Biochemist: The target is a bacterial YcfA family protein: MSNIPVLKPQEVVRILENLEFVEVRQKGSHRQFRHEDGRATTVPFHKGRDISPKLLRQIASDIELTVEAMLEAR

The starting nanobody, numbered sequentially along its chain, is: QVQLVESGGGMVQPGGSLRLSCAASGFTSRVYYDSWVRRAPGKGPEWVSYIASLSGSTDYADSVKGRFTISRDNAKNTLYLQMNSLKPEDTALYYCAREDLARPRGSGPIWGQGTQVTVSS

Modelled complex:
């Protein structure tokens, strides 16, 4: 994988929901997601601010997928 | 409970075509990869193609690009491999596999038993 896209927070939430994560709480601008198997991650929701490739890698790591695999759930 | 069953293999002359099918049953996941993998005589497994269930993204090994087409019929929960312009080197046992992307902590891909494709004069 040579290119990691910049995604909007809503796109990342949709990916997480398609991967069977559910939102469990919101702390300020940060929305926390959890899977029944214990995996968890957090998505920042700042208006007008996209999810950087660095943060997308961190979210992919939290959910134990490659970024490439994660993006197949978009 | 979950099962993948391949069919459609057979003997064909070089230049011919076959369509392989892989019927899936018992799966509940919505986001997965379906793949075709082949094993030629005397060789290890070779990845052929995949299709992502949700995005529909596909990719192919260089050796089959332009000749093989992977597709899926969601209503029938069936994966296909259309193989055109077949060559003797395509002779192999072809397997389908499904990997659930929502459950990376699971037991890994589920495999079928394979269907034989033989390309010879």
């Amino acid at each position: 994988m040579s290119n990691i896209p910049v995604l909007k927070p809503q796109e990342v939430v949709r990916i997480l929901e398609n991967l069977e994560f559910v939102e469990v709480r919101q702390k300020g601008s940060h929305r926390q997601f959890r899977h029944e198997d214990g995996r968890a991650t957090t998505v920042p929701f700042h208006k007008g601010r996209d999810i950087s490739p660095k943060l997308l890698r961190q979210i992919a790591s939290d959910i134990e997928l490659t970024v490439e695999a994660m993006l197949e759930a978009r | 409970q979950v099962q993948l069953v391949e069919s459609g293999g057979g003997m064909v002359q070089p230049g011919g075509s076959l369509r392989l099918s892989c019927a899936a049953s018992g799966f509940t996941s919505r986001v997965y990869y379906d793949s075709w993998v082949r094993r030629a005589p005397g060789k290890g497994p070779e990845w052929v193609s995949y299709i992502a269930s949700l995005s529909g993204s596909t990719d192919y090994a260089d050796s089959v690009k332009g000749r093989f087409t992977i597709s899926r019929d969601n209503a029938k929960n069936t994966l296909y491999l259309q193989m055109n312009s077949l060559k003797p080197e395509d002779t192999a046992l072809y397997y389908c596999a499904r990997e659930d992307l929502a459950r990376p902590r699971g037991s890994g891909p589920i495999w079928g038993q394979g269907t034989q494709v033989t390309v010879s004069s």

Structural biologist: All structures and binding outcomes here are computer predictions, with designs compared by a model's interface score.

Biochemist: How do the binder replacements p.Ser55Arg and p.Ala102Tyr fare?

Structural biologist: The design is far inferior by the score. Originally, Ser55 hydrogen-bonds to target Glu72, while Ala102 rests against target Leu19 and Glu20 and bonds through its backbone to target His35 and Arg39. The larger side chains may not fit, but no reliable complex emerges to show why.

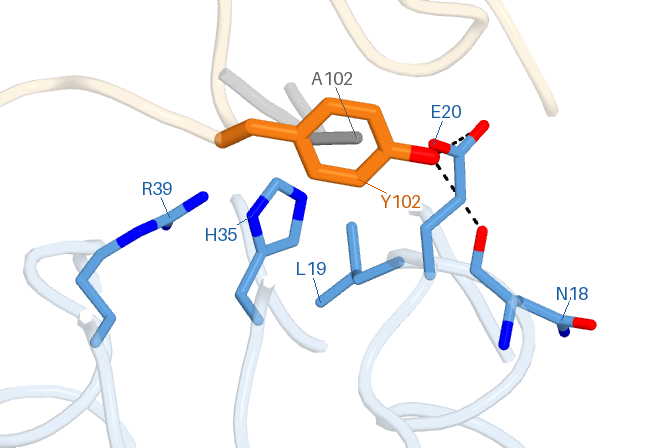
p.Ala102Tyr near target Leu19, Glu20 and His35, with the old side chain gray, the new one orange and target residues blue. The close-ups each come from a single predicted structure, whose polar contacts are dashed; the description keeps to bonds found in a majority of the models.

Biochemist: What about p.Ser57Lys with p.Leu101Ile?

Structural biologist: By the score, it is far inferior to the start. Ser57 normally hydrogen-bonds to target Glu72, and Leu101 grazes the surface nearby. The new placement is too uncertain for contacts to explain the drop.

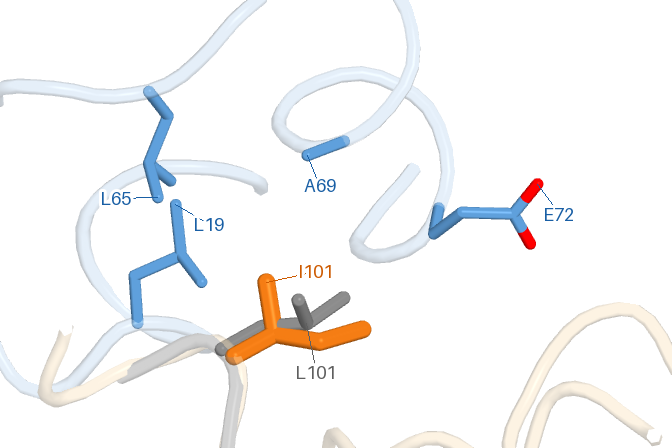
p.Leu101Ile beside target Leu19, Leu65, Ala69 and Glu72.

Biochemist: And p.Tyr33Arg with p.Leu54Arg?

Structural biologist: That design is superior by the score and becomes the incumbent. In CDR1, position 33 trades packing against target Ala69 and Glu72 for a salt bridge to that glutamate. In CDR2, Arg54 keeps leucine's contacts with target Asn18 and Ala73 and adds hydrogen bonds to the target backbone at Ala73 and Arg74. Binder Tyr50 gains a bond to target Glu68, while Ser57 loses its bond. Positive charge plausibly suits this acidic helix and chain end, though neither replacement is tested alone.

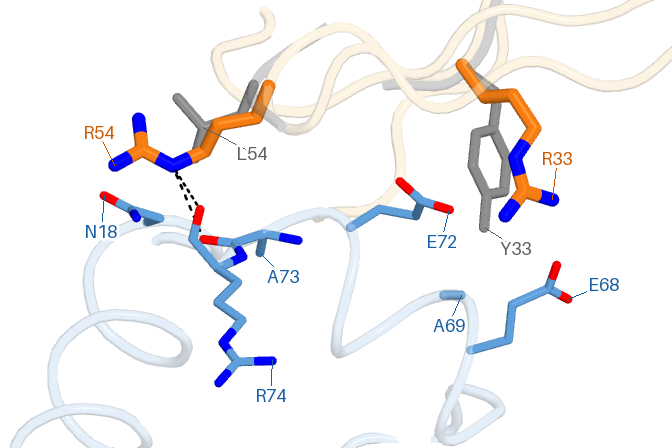
p.Tyr33Arg and p.Leu54Arg with target Glu68, Glu72, Ala73 and Arg74.

Biochemist: What comes of p.Ser55Leu and p.Ala102Val?

Structural biologist: They give a new incumbent, superior by the score. Position 55 now lies against target Glu72 instead of hydrogen-bonding to it. In CDR3, Val102 preserves alanine's packing and backbone bonds. Binder Ser57 regains its bond, Tyr50 loses its own, and contacts with target Asn18 lapse. Added nonpolar surface may make the fit snugger.

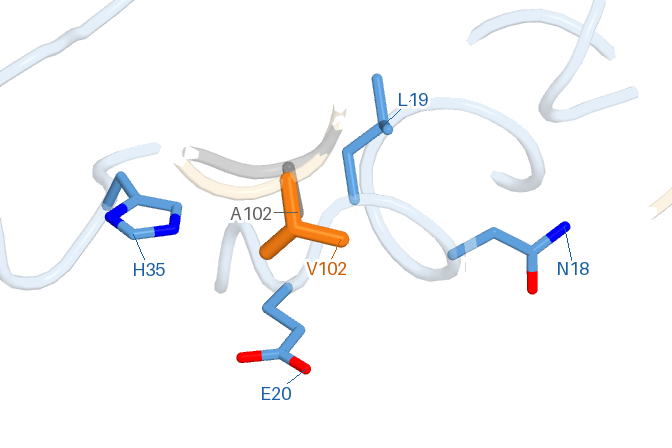
p.Ala102Val beside target Leu19, Glu20 and His35.

Biochemist: How about p.Arg54Gln and p.Ser57Arg?

Structural biologist: The pair is far inferior by the score. Gln54 touches target Glu72 and Ala73 but lacks arginine's bonds to the backbone. Arg57 only brushes the glutamate that serine bonds to, so opposite charges do not guarantee a salt bridge.

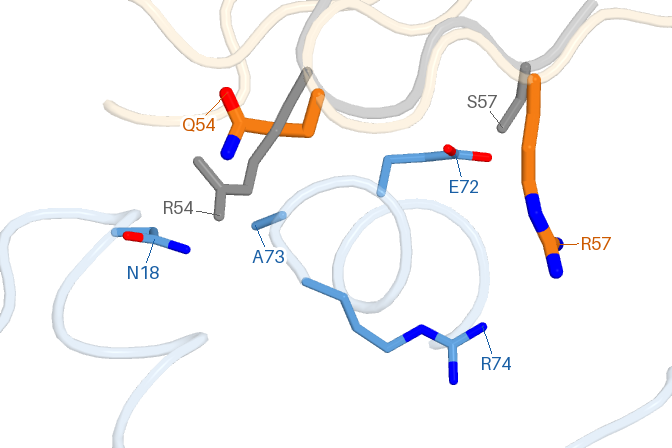
p.Arg54Gln and p.Ser57Arg near target Glu72, Ala73 and Arg74.

Biochemist: What happens with p.Ala52Ser and p.Gly108Asn?

Structural biologist: The result is superior by the score, and both enter the incumbent. Ser52 retains alanine's packing against target Glu72 and adds a hydrogen bond to it. Elsewhere, binder Leu101 meets that glutamate and Arg105 bonds to the backbone of target Asp37. Position 108 has no lasting contact before or after, so the new hydroxyl is the more visible explanation, though it is not isolated.

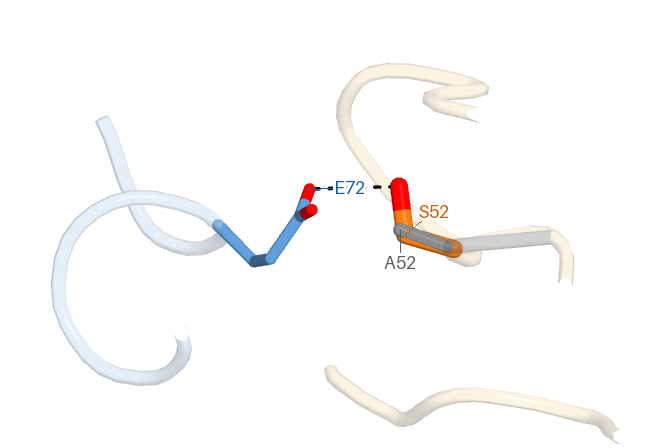
p.Ala52Ser next to target Glu72.

Biochemist: And p.Ser52Arg with p.Arg105His?

Structural biologist: It is far inferior to the incumbent by the score. Arg52 exchanges serine's hydrogen bond for a salt bridge with target Glu72, but binder Arg33 loses its bridge, now made to target Glu68. His105 hydrogen-bonds to target Glu64, giving up arginine's salt bridge there and its reach to target Asp37 and Arg39. The losses apparently outweigh the gain.

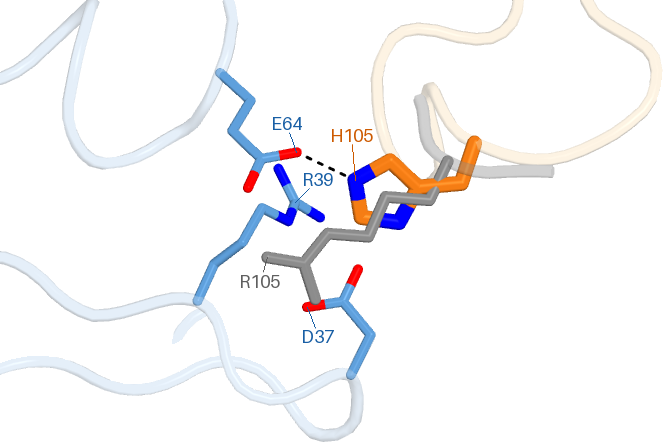
p.Arg105His among target Asp37, Arg39 and Glu64.

Biochemist: Where do p.Arg54Lys and p.Leu55Trp land?

Structural biologist: By the score, they are inferior. Lys54 merely skims the residues that arginine bonds to. Trp55 leaves leucine's place on target Glu72 to lie against target Arg74 and bond to its backbone, and binder Ser57 loses its bond.

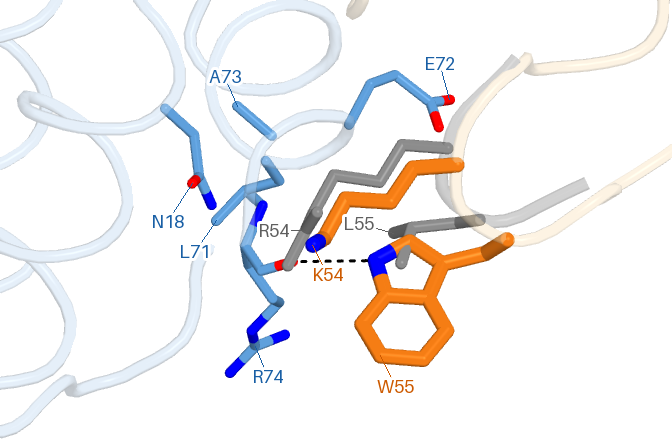
p.Arg54Lys and p.Leu55Trp near target Glu72, Ala73 and Arg74.

Biochemist: What of p.Arg54Ile and p.Val102Ala?

Structural biologist: This design is far inferior by the score. Isoleucine's side chain cannot donate arginine's hydrogen bonds and hardly reaches the target. Ala102 keeps valine's partners, so the contacts point toward position 54, although lost bulk at 102 may matter too.

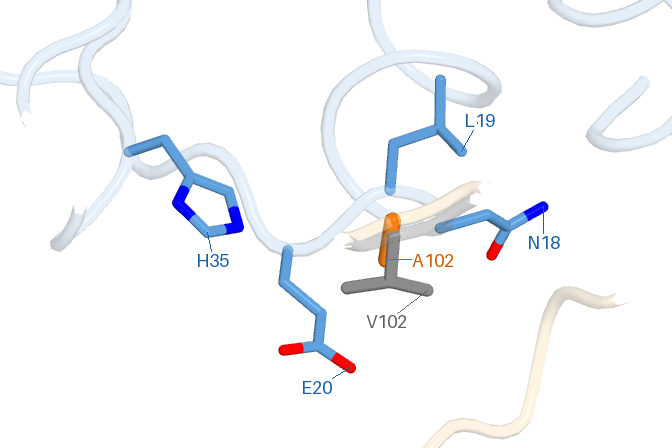
p.Val102Ala beside target Leu19, Glu20 and His35.

Biochemist: How do p.Leu55Ser and p.Arg105Leu compare?

Structural biologist: They are far inferior by the score. Ser55 loses leucine's hold on target Glu72, and binder Ser57 lets go as well. Leu105 simply rests against target Glu64, with no charge or side-chain donor to sustain arginine's network.

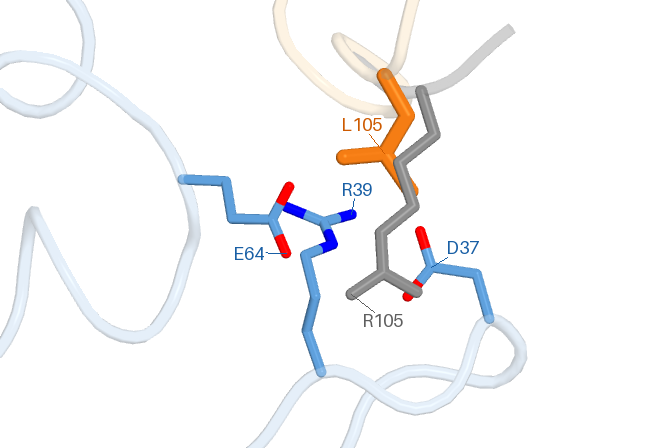
p.Arg105Leu among target Asp37, Arg39 and Glu64.

Biochemist: And if p.Arg105Leu comes with p.Arg33Ser?

Structural biologist: That is also far inferior by the score. Ser33 seems too short to replace arginine at target Glu68 and Ala69, and Leu105 again offers only packing. Salt bridges disappear from both CDR1 and CDR3, a likely cost on an acidic surface.

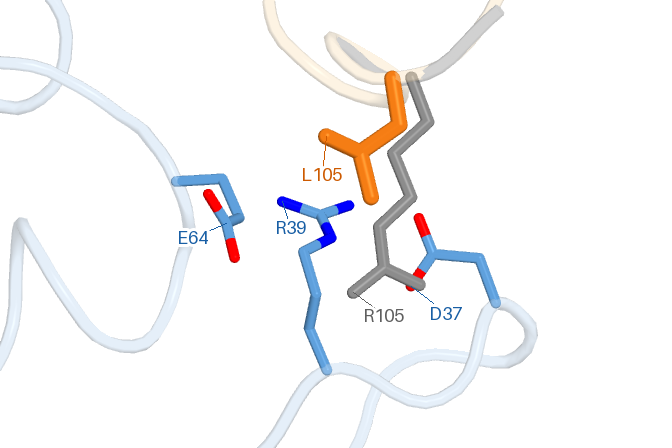
p.Arg105Leu with target Asp37, Arg39 and Glu64.

Biochemist: What about p.Tyr50Phe and p.Arg54Lys?

Structural biologist: The design is about level by the score, so the incumbent stays. Either ring at 50 only grazes target Glu68 and Glu72. Lys54 here keeps the contact with target Ala73 and the bond to target Arg74's backbone, suggesting that lysine can do part of arginine's job.

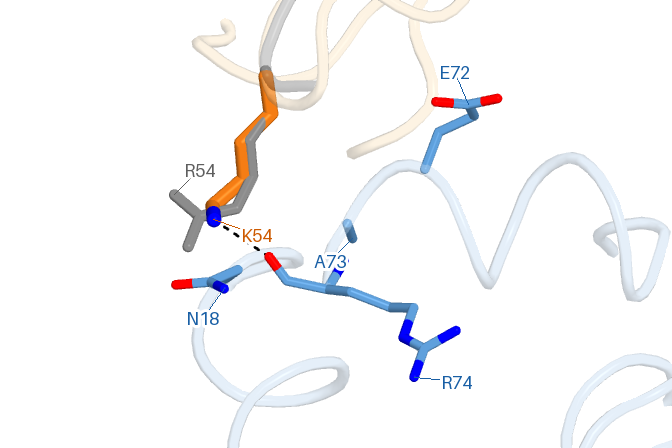
p.Arg54Lys near target Ala73 and Arg74.

Biochemist: What follows from p.Arg54Leu and p.Leu55Ser?

Structural biologist: Restoring these starting residues is inferior by the score. Leu54 sits against target Asn18 and Ala73 without arginine's hydrogen bonds. Ser55 scarcely meets target Glu72, where leucine packs, and binder Ser52 and Ser57 also loosen their hold on it.

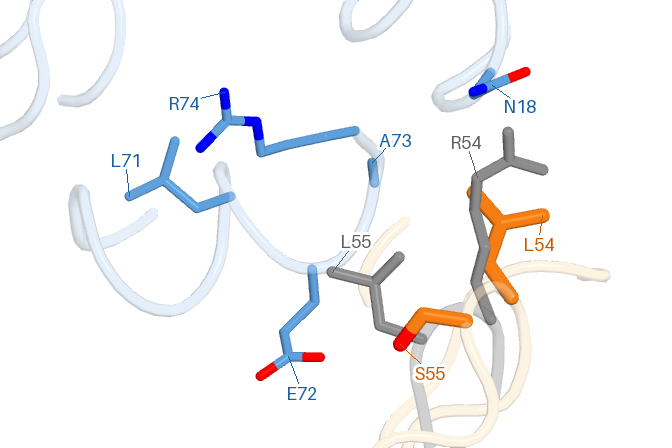
p.Arg54Leu and p.Leu55Ser beside target Asn18, Glu72 and Ala73.

Biochemist: And p.Val102Trp with p.Pro104Tyr?

Structural biologist: By the score, that is far inferior. In the incumbent, Val102 fits against target Leu19 and Glu20, and Pro104 against target Arg39 and Leu65. Large rings might crowd or reshape the loop, but there is no dependable modelled arrangement to confirm it.

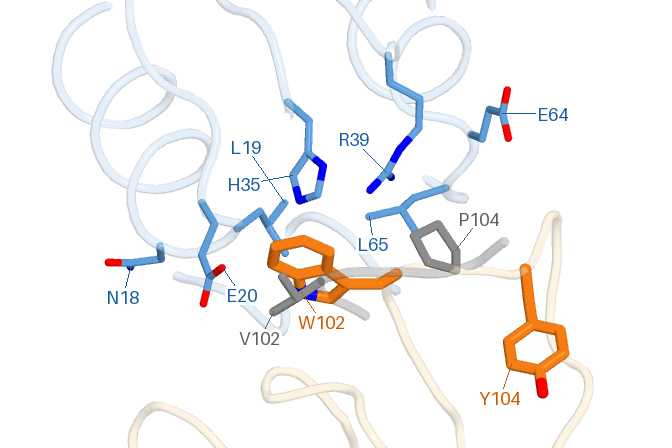
p.Val102Trp and p.Pro104Tyr near target Leu19, Glu20, Arg39 and Leu65.

Biochemist: How do p.Val31Leu and p.Ser57Arg do?

Structural biologist: They prove far inferior by the score. Position 31 keeps target Ala73 but shifts from target Leu19 to Asn18. Arg57 leans on target Glu72 without serine's hydrogen bond, and binder Arg54 loses its bond to target Ala73. Either replacement could be responsible.

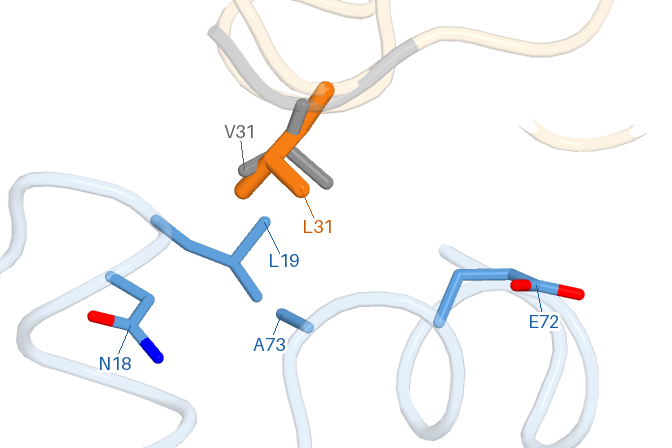
p.Val31Leu beside target Asn18, Leu19 and Ala73.

Biochemist: What about p.Val102Ala with p.Arg105Leu?

Structural biologist: The combination is far inferior by the score. Ala102 retains valine's contacts. Leu105 settles on target Leu65 and Thr66 with a backbone-to-backbone bond to target Glu64, while binder Pro104 slips off target Leu65. This seems a poor substitute for arginine's salt bridge and reach.

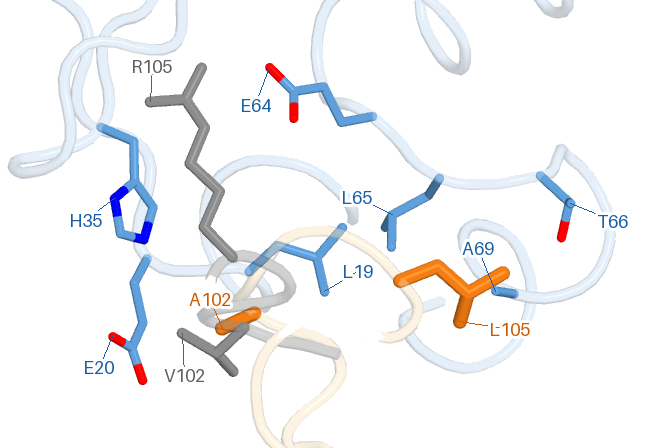
p.Val102Ala and p.Arg105Leu with target Leu19, Glu64, Leu65 and Thr66.

Biochemist: Which design is best overall?

Structural biologist: The incumbent, carrying p.Tyr33Arg, p.Ala52Ser, p.Leu54Arg, p.Ser55Leu, p.Ala102Val and p.Gly108Asn. It is far superior to the start by the score, and its interface is confidently predicted. Its sequence is: QVQLVESGGGMVQPGGSLRLSCAASGFTSRVYRDSWVRRAPGKGPEWVSYISSRLGSTDYADSVKGRFTISRDNAKNTLYLQMNSLKPEDTALYYCAREDLVRPRGSNPIWGQGTQVTVSS

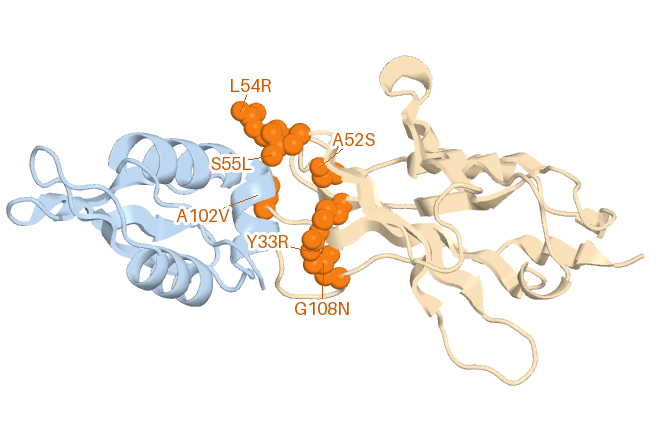
The whole final complex, with the target pale blue, the binder pale orange and side chains differing from the start as orange spheres.

Biochemist: What does this target want from a binder?

Structural biologist: The predictions favor well-placed positive charge: binder Arg33 at target Glu68, Arg103 at target Glu20 and Glu36, and Arg105 at target Glu64, though position 103 is never varied. Binder position 54 suits a long, positive donor to the target's terminal backbone, arginine or perhaps lysine. Around target Glu72, they favor small hydroxyls at binder 52 and 57, with leucine at 55. Compact binder residues Val31, Val102 and Pro104 cover the patch around target Leu19 and Leu65.

They disfavor designs with long basic residues at binder 52 or 57, arginine or tryptophan at 55, large aromatics at 102 or 104, or uncharged residues at 54 or 105. Because the replacements come in pairs, each single-position preference remains an inference.